The target was U6 snRNA-associated Sm-like protein LSm3.

Target sequence: MGDKSNGNQERGQIAQPLDLVRLSLDERIYVKMRGDRELRGVLHAYDQHMNMILGEVEEIATIVDLDSPNPDQVQKVSRNIDMMYVRGDGVILVSPPMKA

Starting antibody Fv, numbered sequentially along each chain: VH: EVQLVESGPALVKPTQTLTLTCSFSGFSLSTSGVWVSWIRQPPGKALEWLALILFSSRSDYITYSSSLKTRLTISKDTSKSQVVLTMTNMDPVDTATYYCARLMILYDNLSLTVDLWGRGTLVTVSS VL: QPVLTQPPSASGTPGQRVTISCSGSSSNIGSFDVSWYQQVPGTAPKLLIYGNNKRPSGVPDRFSGSKSATSASLAISGLQSEDEADYYCAANDDSEHLVEVFGGGTKLTVL

Structure prediction before any mutation:
Amino acid sequence: MGDKSNGNQERGQIAQPLDLVRLSLDERIYVKMRGDRELRGVLHAYDQHMNMILGEVEEIATIVDLDSPNPDQVQKVSRNIDMMYVRGDGVILVSPPMKA
Amino acid sequence: EVQLVESGPALVKPTQTLTLTCSFSGFSLSTSGVWVSWIRQPPGKALEWLALILFSSRSDYITYSSSLKTRLTISKDTSKSQVVLTMTNMDPVDTATYYCARLMILYDNLSLTVDLWGRGTLVTVSS
Amino acid sequence: QPVLTQPPSASGTPGQRVTISCSGSSSNIGSFDVSWYQQVPGTAPKLLIYGNNKRPSGVPDRFSGSKSATSASLAISGLQSEDEADYYCAANDDSEHLVEVFGGGTKLTVL
Repeated sequence: MGDKSNGNQERGQIAQPLDLVRLSLDERIYVKMRGDRELRGVLHAYDQHMNMILGEVEEIATIVDLDSPNPDQVQKVSRNIDMMYVRGDGVILVSPPMKA
Repeated sequence: EVQLVESGPALVKPTQTLTLTCSFSGFSLSTSGVWVSWIRQPPGKALEWLALILFSSRSDYITYSSSLKTRLTISKDTSKSQVVLTMTNMDPVDTATYYCARLMILYDNLSLTVDLWGRGTLVTVSS
Repeated sequence: QPVLTQPPSASGTPGQRVTISCSGSSSNIGSFDVSWYQQVPGTAPKLLIYGNNKRPSGVPDRFSGSKSATSASLAISGLQSEDEADYYCAANDDSEHLVEVFGGGTKLTVL
């Protein structure tokens, strides 16, 4: 009969920081990049340097409209990418998606 | 937009079990992972972390505040898009506002941080 | 007993710069990023600073964070009356299963 408190040992505790990234494998995730780029995609792989391979990616970039006289005009443009390599040093944060 | 809403009883008697629900709008737990903490704040006092659940298709990771772990159970109900906290043997010192909160991973040091707080629900424990 | 130590109060007058300290250990601030939460009385906390020194969208640049060794600091320049709130530092902690531990909070009064 297993002790309820011992069940965590059998389910793979967070033993090191990279285990947080491992939890996201095969999940659709939100990735905030440096330079006002945002990605939503499925995490297929990562390495010890925290680089990622994302699939089914929606990329959203924030662009300032320099032709507009209104400096508050900011546009978001999106594109879809089947597979994308993401350098870990360009990532600020990872979270569950903000929307589907 | 994603929102977190706590629900549960406003009044609980000593020794009873508290059940709190964190409901998500804007996505479904059956199709998305969940990274959620429960945090409480007694009136006029500091924030205290209680429990978390990191749910994914591969595994669930659950952990509890070491001082309260014998009284706490956190779980998910994917069919209702909810996370549930149960706390047994309530006492007047457990009177607090209870928050659910969404977590994110900060990539520099792989830290977990709250990016979104629910509005909170006050639970009073008294006869 | 909060794991992270903050002064219980701080004060300043409008336009001044105020700093709030946060002291921890190698198991938390020394190993992980620091976050700061602002809690206006009667409301839920909100994320003010993450990743030691980054601001979420909508947080004015007069709020800044820094970290050195096992201590962190929140600075508020150009103090305004609406900055009157409780401020909490937080960081992950190895001994608490990589979850955030909180400071005791600092009540900021704008005189």

Nothing was measured in the laboratory: all structures and effects on binding were computed predictions.

## Variant 1: two aspartates and an isoleucine

With aspartates in place of heavy-chain Leu103 and Tyr107, and isoleucine in place of light-chain Glu100, predicted affinity was far lower. In CDR-H3, Tyr107 had nestled among target Val21, Met50, Met52, Gly88, Val91 and Val94, a greasy patch probably unsuited to a charge. The variant could not be placed reliably, and the starting design remained the template, the best design so far.

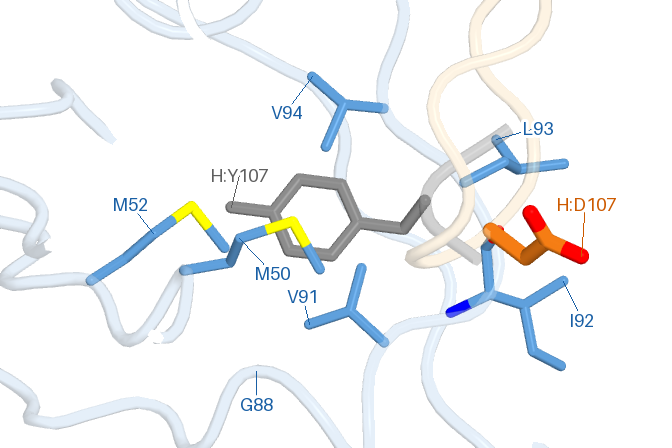
Aspartate (orange) in place of heavy-chain Tyr107 (gray), overlaid on the earlier pose, with target residues including Met50, Val91 and Val94 in blue. Each close-up shows one of several predicted models, with close polar atoms joined by dashes; a bond that most other predictions lack is treated as absent in the text.

## Variant 2: glutamine in CDR-H2

Glutamine in place of heavy-chain Leu54 was predicted to weaken binding. The leucine had rested against target Leu23, and a polar amide was probably a poorer partner for that hydrocarbon. No dependable pose emerged to show new contacts.

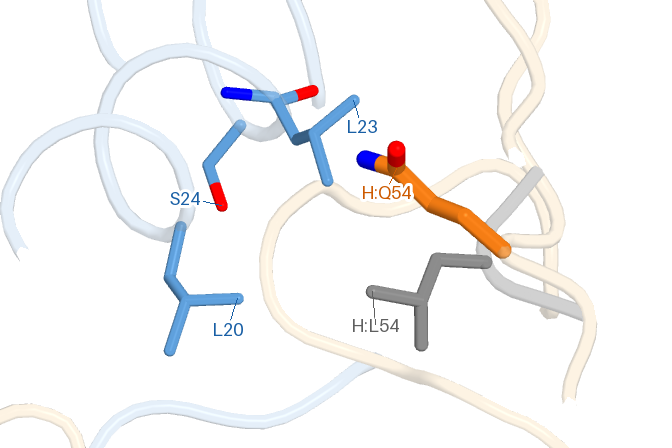
Glutamine in place of heavy-chain Leu54, overlaid on the earlier pose near target Leu20, Leu23 and Ser24.

## Variant 3: smaller CDR-H3 residues

Serine in place of heavy-chain Tyr107 and glycine in place of heavy-chain Leu110 sent computed binding sharply down. Leu110 had covered target Pro17, Leu18, Val21 and Met50, adjoining the tyrosine's patch. Removing so much nonpolar surface was a likely cause, though the resulting pose was uncertain.

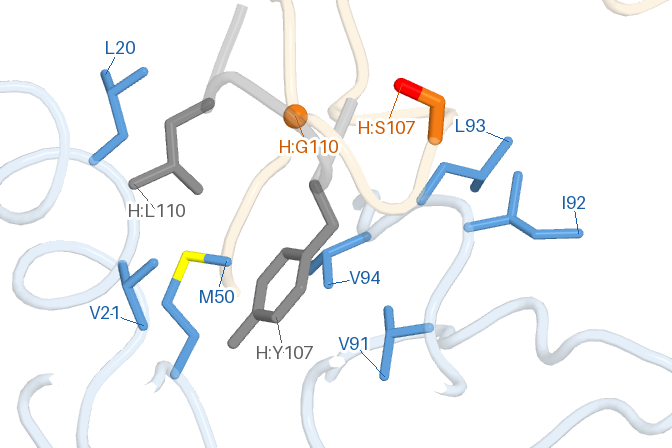
Serine and glycine in place of heavy-chain Tyr107 and Leu110, overlaid on the earlier pose near target Val21, Met50 and Val94.

## Variant 4: charges in both chains

Aspartate in place of heavy-chain Arg102, with arginine in place of light-chain His97, increased predicted affinity. In CDR-H3, Asp102 only grazed target Met98, against which the arginine had packed, while heavy-chain Asp115 gained a salt bridge to target Lys99. Reversing the charge plausibly made the loop more hospitable to that lysine. However, Arg97 in CDR-L3 also began brushing target Ala15 and Gln16, so the credit could not be assigned. This variant became the template.

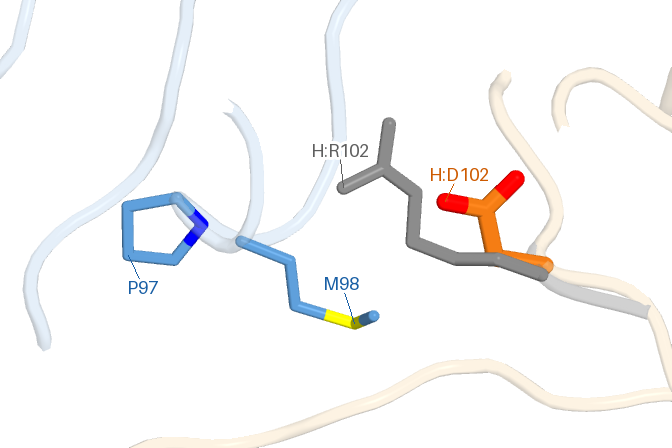
Aspartate in place of heavy-chain Arg102, beside target Pro97 and Met98.

## Variant 5: aspartate alone at position 107

The predicted effect of aspartate in place of heavy-chain Tyr107 was negative. The backbone hydrogen bond to target Ile92 survived, but the hydrogen bond to target Met50 disappeared, as did packing against target Met52, Gly88 and Val94. This isolated replacement suggested that the side chain mattered beyond the backbone pairing.

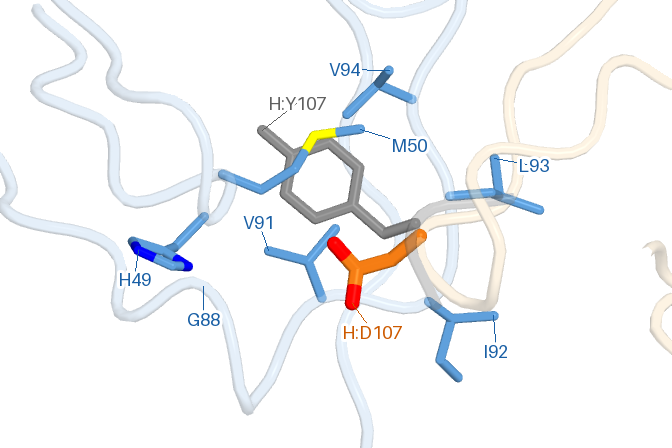
Aspartate in place of heavy-chain Tyr107, among target Met50, Gly88, Ile92 and Val94.

## Variant 6: neighbours in CDR-H3

Predicted affinity decreased greatly with tryptophan in place of heavy-chain Leu106 and glutamate in place of heavy-chain Tyr107. Tryptophan kept the leucine's contact with target Leu93 and added target Ile92. Glutamate left the tyrosine's hydrophobic patch for a salt bridge with target Arg34. These gains apparently could not repay the lost packing.

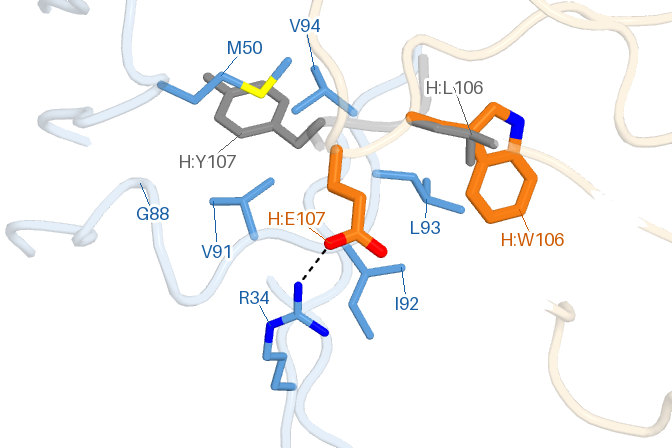
Tryptophan and glutamate in place of heavy-chain Leu106 and Tyr107, near target Arg34, Ile92 and Leu93.

## Variant 7: three nonpolar replacements

This variant put phenylalanine in place of heavy-chain Met104, isoleucine in place of heavy-chain Asp115 and proline in place of light-chain Leu98. Computed binding went down steeply. Phenylalanine retained methionine's contact with target Leu93, but isoleucine could not maintain the salt bridge to target Lys99. In CDR-L3, proline met target Ile14, whereas leucine had covered target Pro17 and Leu20. Either loss could have contributed.

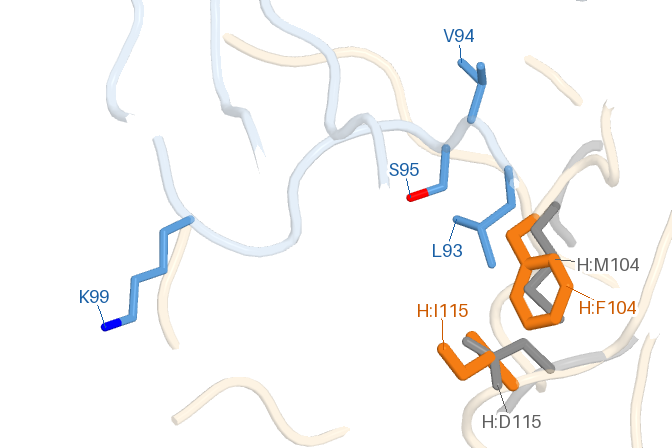
Phenylalanine and isoleucine in place of heavy-chain Met104 and Asp115, near target Leu93 and Lys99.

## Variant 8: CDR-H2 and CDR-L3

Histidine in place of heavy-chain Ser57, tryptophan in place of heavy-chain Tyr61 and glutamate in place of light-chain Leu98 left predicted affinity about the same. The pose shifted, with histidine preserving serine's hydrogen bonds to target Glu27. Tryptophan lay against target Asn8, Arg11, Ala15 and Leu20, where tyrosine had made only glancing contacts. Glutamate gave up target Pro17 and Leu20, perhaps cancelling that gain. The template was kept.

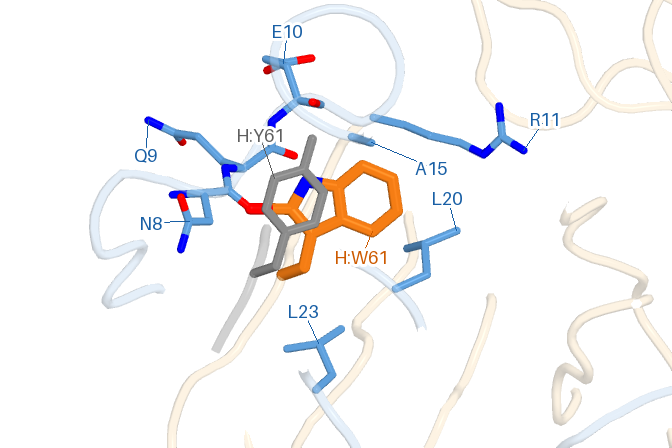
Tryptophan in place of heavy-chain Tyr61, beside target Asn8, Arg11, Ala15 and Leu20.

## Variant 9: an amide in CDR-L3

Predicted affinity was higher with glutamine in place of light-chain Glu100. Neither residue touched the target consistently, and heavy-chain Val34 lost its contact with target Met98, so the contacts did not explain the result. Removing a negative charge may have acted indirectly. The replacement was carried into the template.

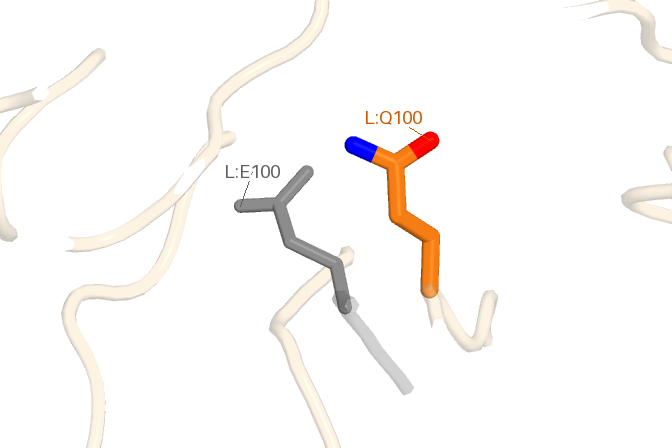
Glutamine in place of light-chain Glu100, with no target residue near enough to draw.

## Variant 10: two lysines and an isoleucine

Lysines in place of heavy-chain Leu103 and Leu110, with isoleucine in place of heavy-chain Tyr107, were predicted to weaken binding severely. No trustworthy pose was found. A charge probably fitted poorly where Leu110 had met target Pro17, Leu18 and Met50, and isoleucine lacked tyrosine's reach and hydroxyl, but the individual effects could not be separated.

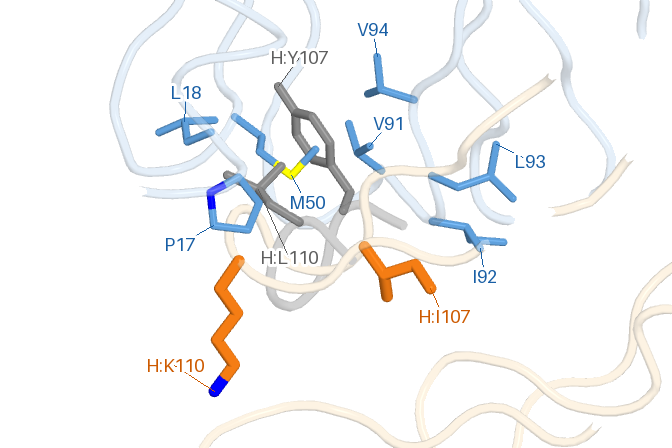
Isoleucine and lysine in place of heavy-chain Tyr107 and Leu110, with target Pro17, Leu18, Met50 and Val91.

## Variant 11: exchanging basic residues

Lysine in place of heavy-chain Arg58 left computed binding essentially unchanged. This CDR-H2 position kept its salt bridge to target Asp26, while its packing moved from target Leu25 to Asp26. Either positive side chain seemed adequate, and the template retained arginine.

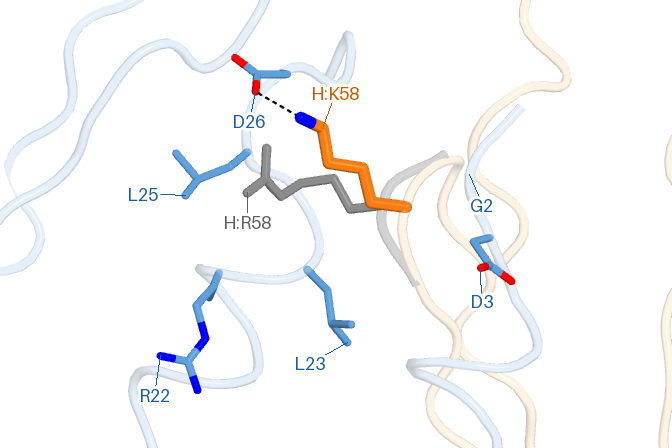
Lysine in place of heavy-chain Arg58, beside target Leu25 and Asp26.

## Variant 12: CDR-H2 and CDR-H3

The heavy chain received alanine in place of Leu54, lysine in place of Arg58 and phenylalanine in place of Met104, and predicted affinity increased. Position 54 exchanged target Leu23 for Leu20, lysine kept the bridge to target Asp26, and phenylalanine reached target Lys99 as well as Leu93. Heavy-chain Trp35 gained target Leu20, and heavy-chain Ile105 traded packing on target Val94 for Pro17 and Met50, although heavy-chain Tyr107 lost its hydrogen bond to target Met50.

Since lysine alone had been neutral, nonpolar repacking around alanine, phenylalanine or both was the likelier cause. All three replacements entered the template.

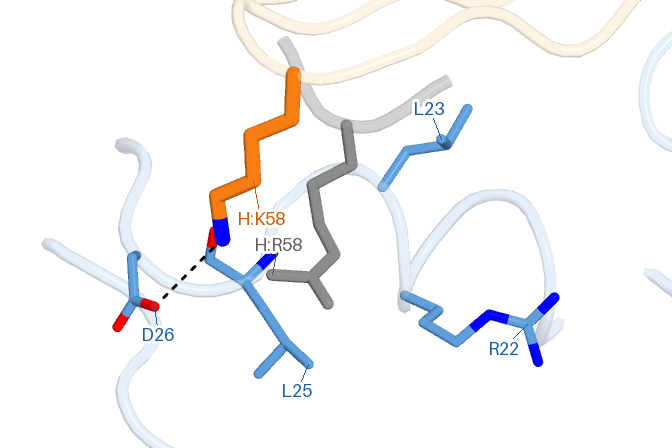
Lysine in place of heavy-chain Arg58, near target Arg22, Leu23, Leu25 and Asp26.

## Variant 13: three starting residues

Arginine in place of heavy-chain Asp102, methionine in place of heavy-chain Phe104 and histidine in place of light-chain Arg97 had a strongly negative predicted effect. In the template, Asp102 had formed a salt bridge with target Lys99 and Phe104 had leaned against it; both contacts vanished. Position 97 touched the target only lightly either way. The pose also shifted, breaking heavy-chain framework hydrogen bonds to target Lys4. The result supported a role for target Lys99 without isolating it.

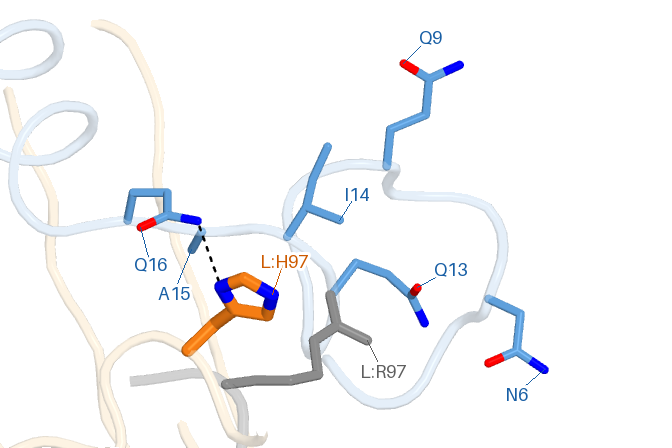
Histidine in place of light-chain Arg97, near target Gln9, Gln13 and Ala15.

## Variant 14: glycine in CDR-H3

With glycine in place of heavy-chain Asp108, predicted affinity hardly moved. Neither residue made lasting contact with the target, which probably explained the tolerance immediately beside heavy-chain Tyr107. The replacement was not retained.

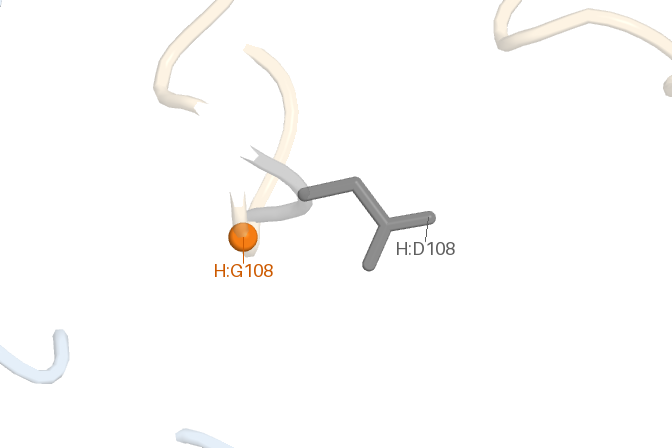
Glycine in place of heavy-chain Asp108, with no target residue close enough to show.

## Variant 15: glutamate and serine

Computed binding stayed about level with glutamate in place of heavy-chain Asp115 and serine in place of light-chain Asn92. The light-chain position had no steady target contact before or after. Yet the salt bridges from heavy-chain positions 102 and 115 to target Lys99 both disappeared. The contacts did not account for the neutral outcome, which cautioned against treating those bridges as essential. The template stood.

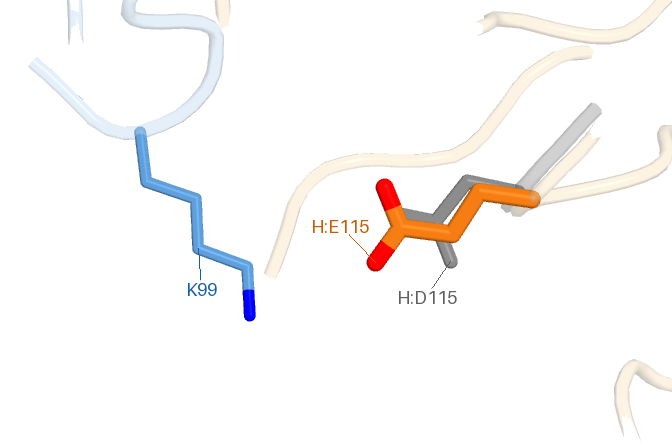
Glutamate in place of heavy-chain Asp115, with target Lys99.

## Variant 16: CDR-H1 and CDR-L3

Predicted affinity was much lower with isoleucine in place of heavy-chain Trp35 and methionine in place of light-chain Leu98. The tryptophan had spanned target Leu20, Val21, Val94, Ser95 and Pro96, and the leucine had lain along target Ala15, Gln16 and Pro17. Isoleucine was probably too small to bridge helix and strand as the indole ring had, although the second replacement and an unresolved pose left this uncertain.

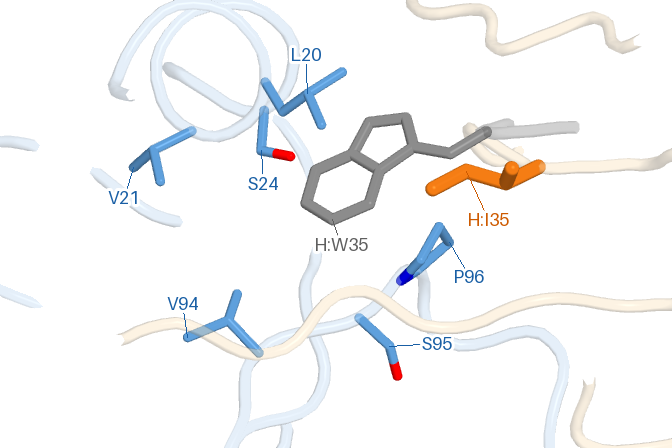
Isoleucine in place of heavy-chain Trp35, with target Leu20, Val21, Val94 and Pro96.

## Variant 17: tryptophan at position 34

Tryptophan in place of heavy-chain Val34 had a roughly neutral predicted effect. Both side chains merely skimmed target Pro96 and Met98, so the extra CDR-H1 bulk apparently found little to grip. Some framework contacts with target Lys4 and Met98 were lost at no evident cost. Valine stayed in the template.

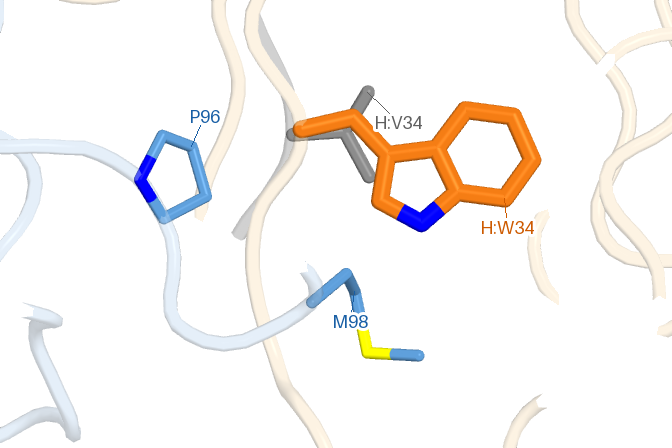
Tryptophan in place of heavy-chain Val34, near target Pro96 and Met98.

## Variant 18: two asparagines and an alanine

Asparagines in place of heavy-chain Ser59 and Tyr61, with alanine in place of heavy-chain Phe104, decreased predicted affinity. Position 59 remained peripheral. Position 61 left target Ala15 and Leu20 for contacts that included hydrogen bonds to the backbone of target Gly12 and Gln13. Ala104 kept target Leu93 but lost Lys99, and heavy-chain Ala54 lost target Leu20. The new polar contacts apparently did not make up for the surrendered packing.

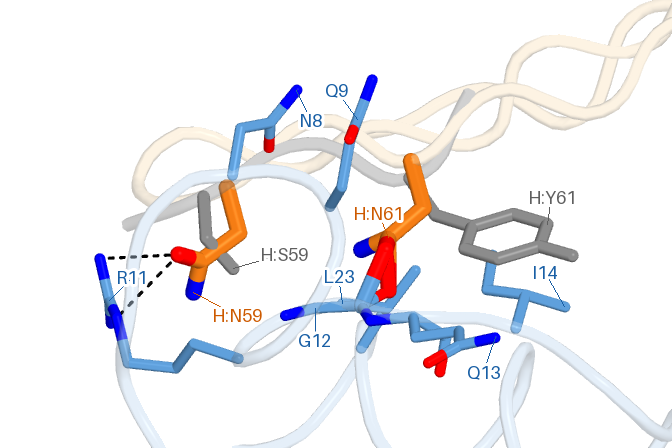
Asparagines in place of heavy-chain Ser59 and Tyr61, near target Arg11, Gly12, Gln13 and Leu23.

## The resulting design

Variant 12 was the best overall, with far higher predicted affinity than the start and a confidently modelled interface. It carried heavy-chain Ala54, Lys58, Asp102 and Phe104, together with light-chain Arg97 and Gln100.

Final sequence: VH: EVQLVESGPALVKPTQTLTLTCSFSGFSLSTSGVWVSWIRQPPGKALEWLALIAFSSKSDYITYSSSLKTRLTISKDTSKSQVVLTMTNMDPVDTATYYCADLFILYDNLSLTVDLWGRGTLVTVSS VL: QPVLTQPPSASGTPGQRVTISCSGSSSNIGSFDVSWYQQVPGTAPKLLIYGNNKRPSGVPDRFSGSKSATSASLAISGLQSEDEADYYCAANDDSERLVQVFGGGTKLTVL

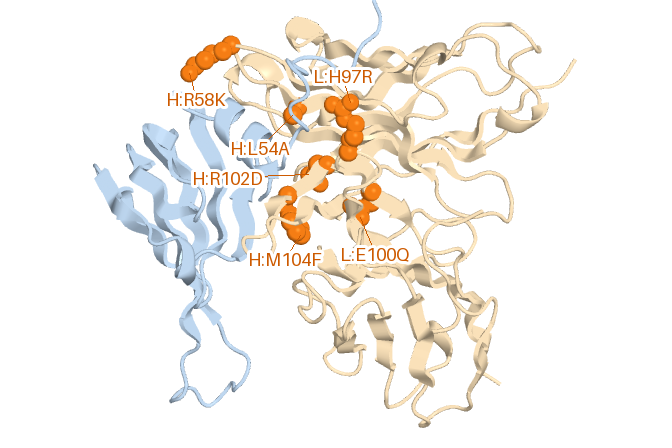
The whole final complex, with the target pale blue, the binder pale orange and side chains differing from the start as orange spheres.

The predictions favored broad nonpolar coverage of the target's Pro17 to Val21 stretch, Met50 and the strand around Leu93. Heavy-chain Trp35 and Tyr107 supplied large rings, heavy-chain Ile105 and Leu110 added aliphatic packing, and the CDR-H3 backbone paired with target Ile92 and Val94. Of these binder residues, only Tyr107 was tested alone.

Around that core, the favored heavy-chain combination had a nonpolar residue at 54, phenylalanine at 104, hydrogen bonding from 57 to target Glu27, and either basic residue at 58 facing target Asp26. It also had acidic residues at 102 and 115 near target Lys99, though their salt bridges appeared dispensable. In the light chain, glutamine was preferred to glutamate at 100, while Arg97 was never assessed separately.

The predictions argued against a charge at heavy-chain 107, glutamine at heavy-chain 54, and combinations that shrank or charged the hydrophobic core, even when a new salt bridge was gained in exchange.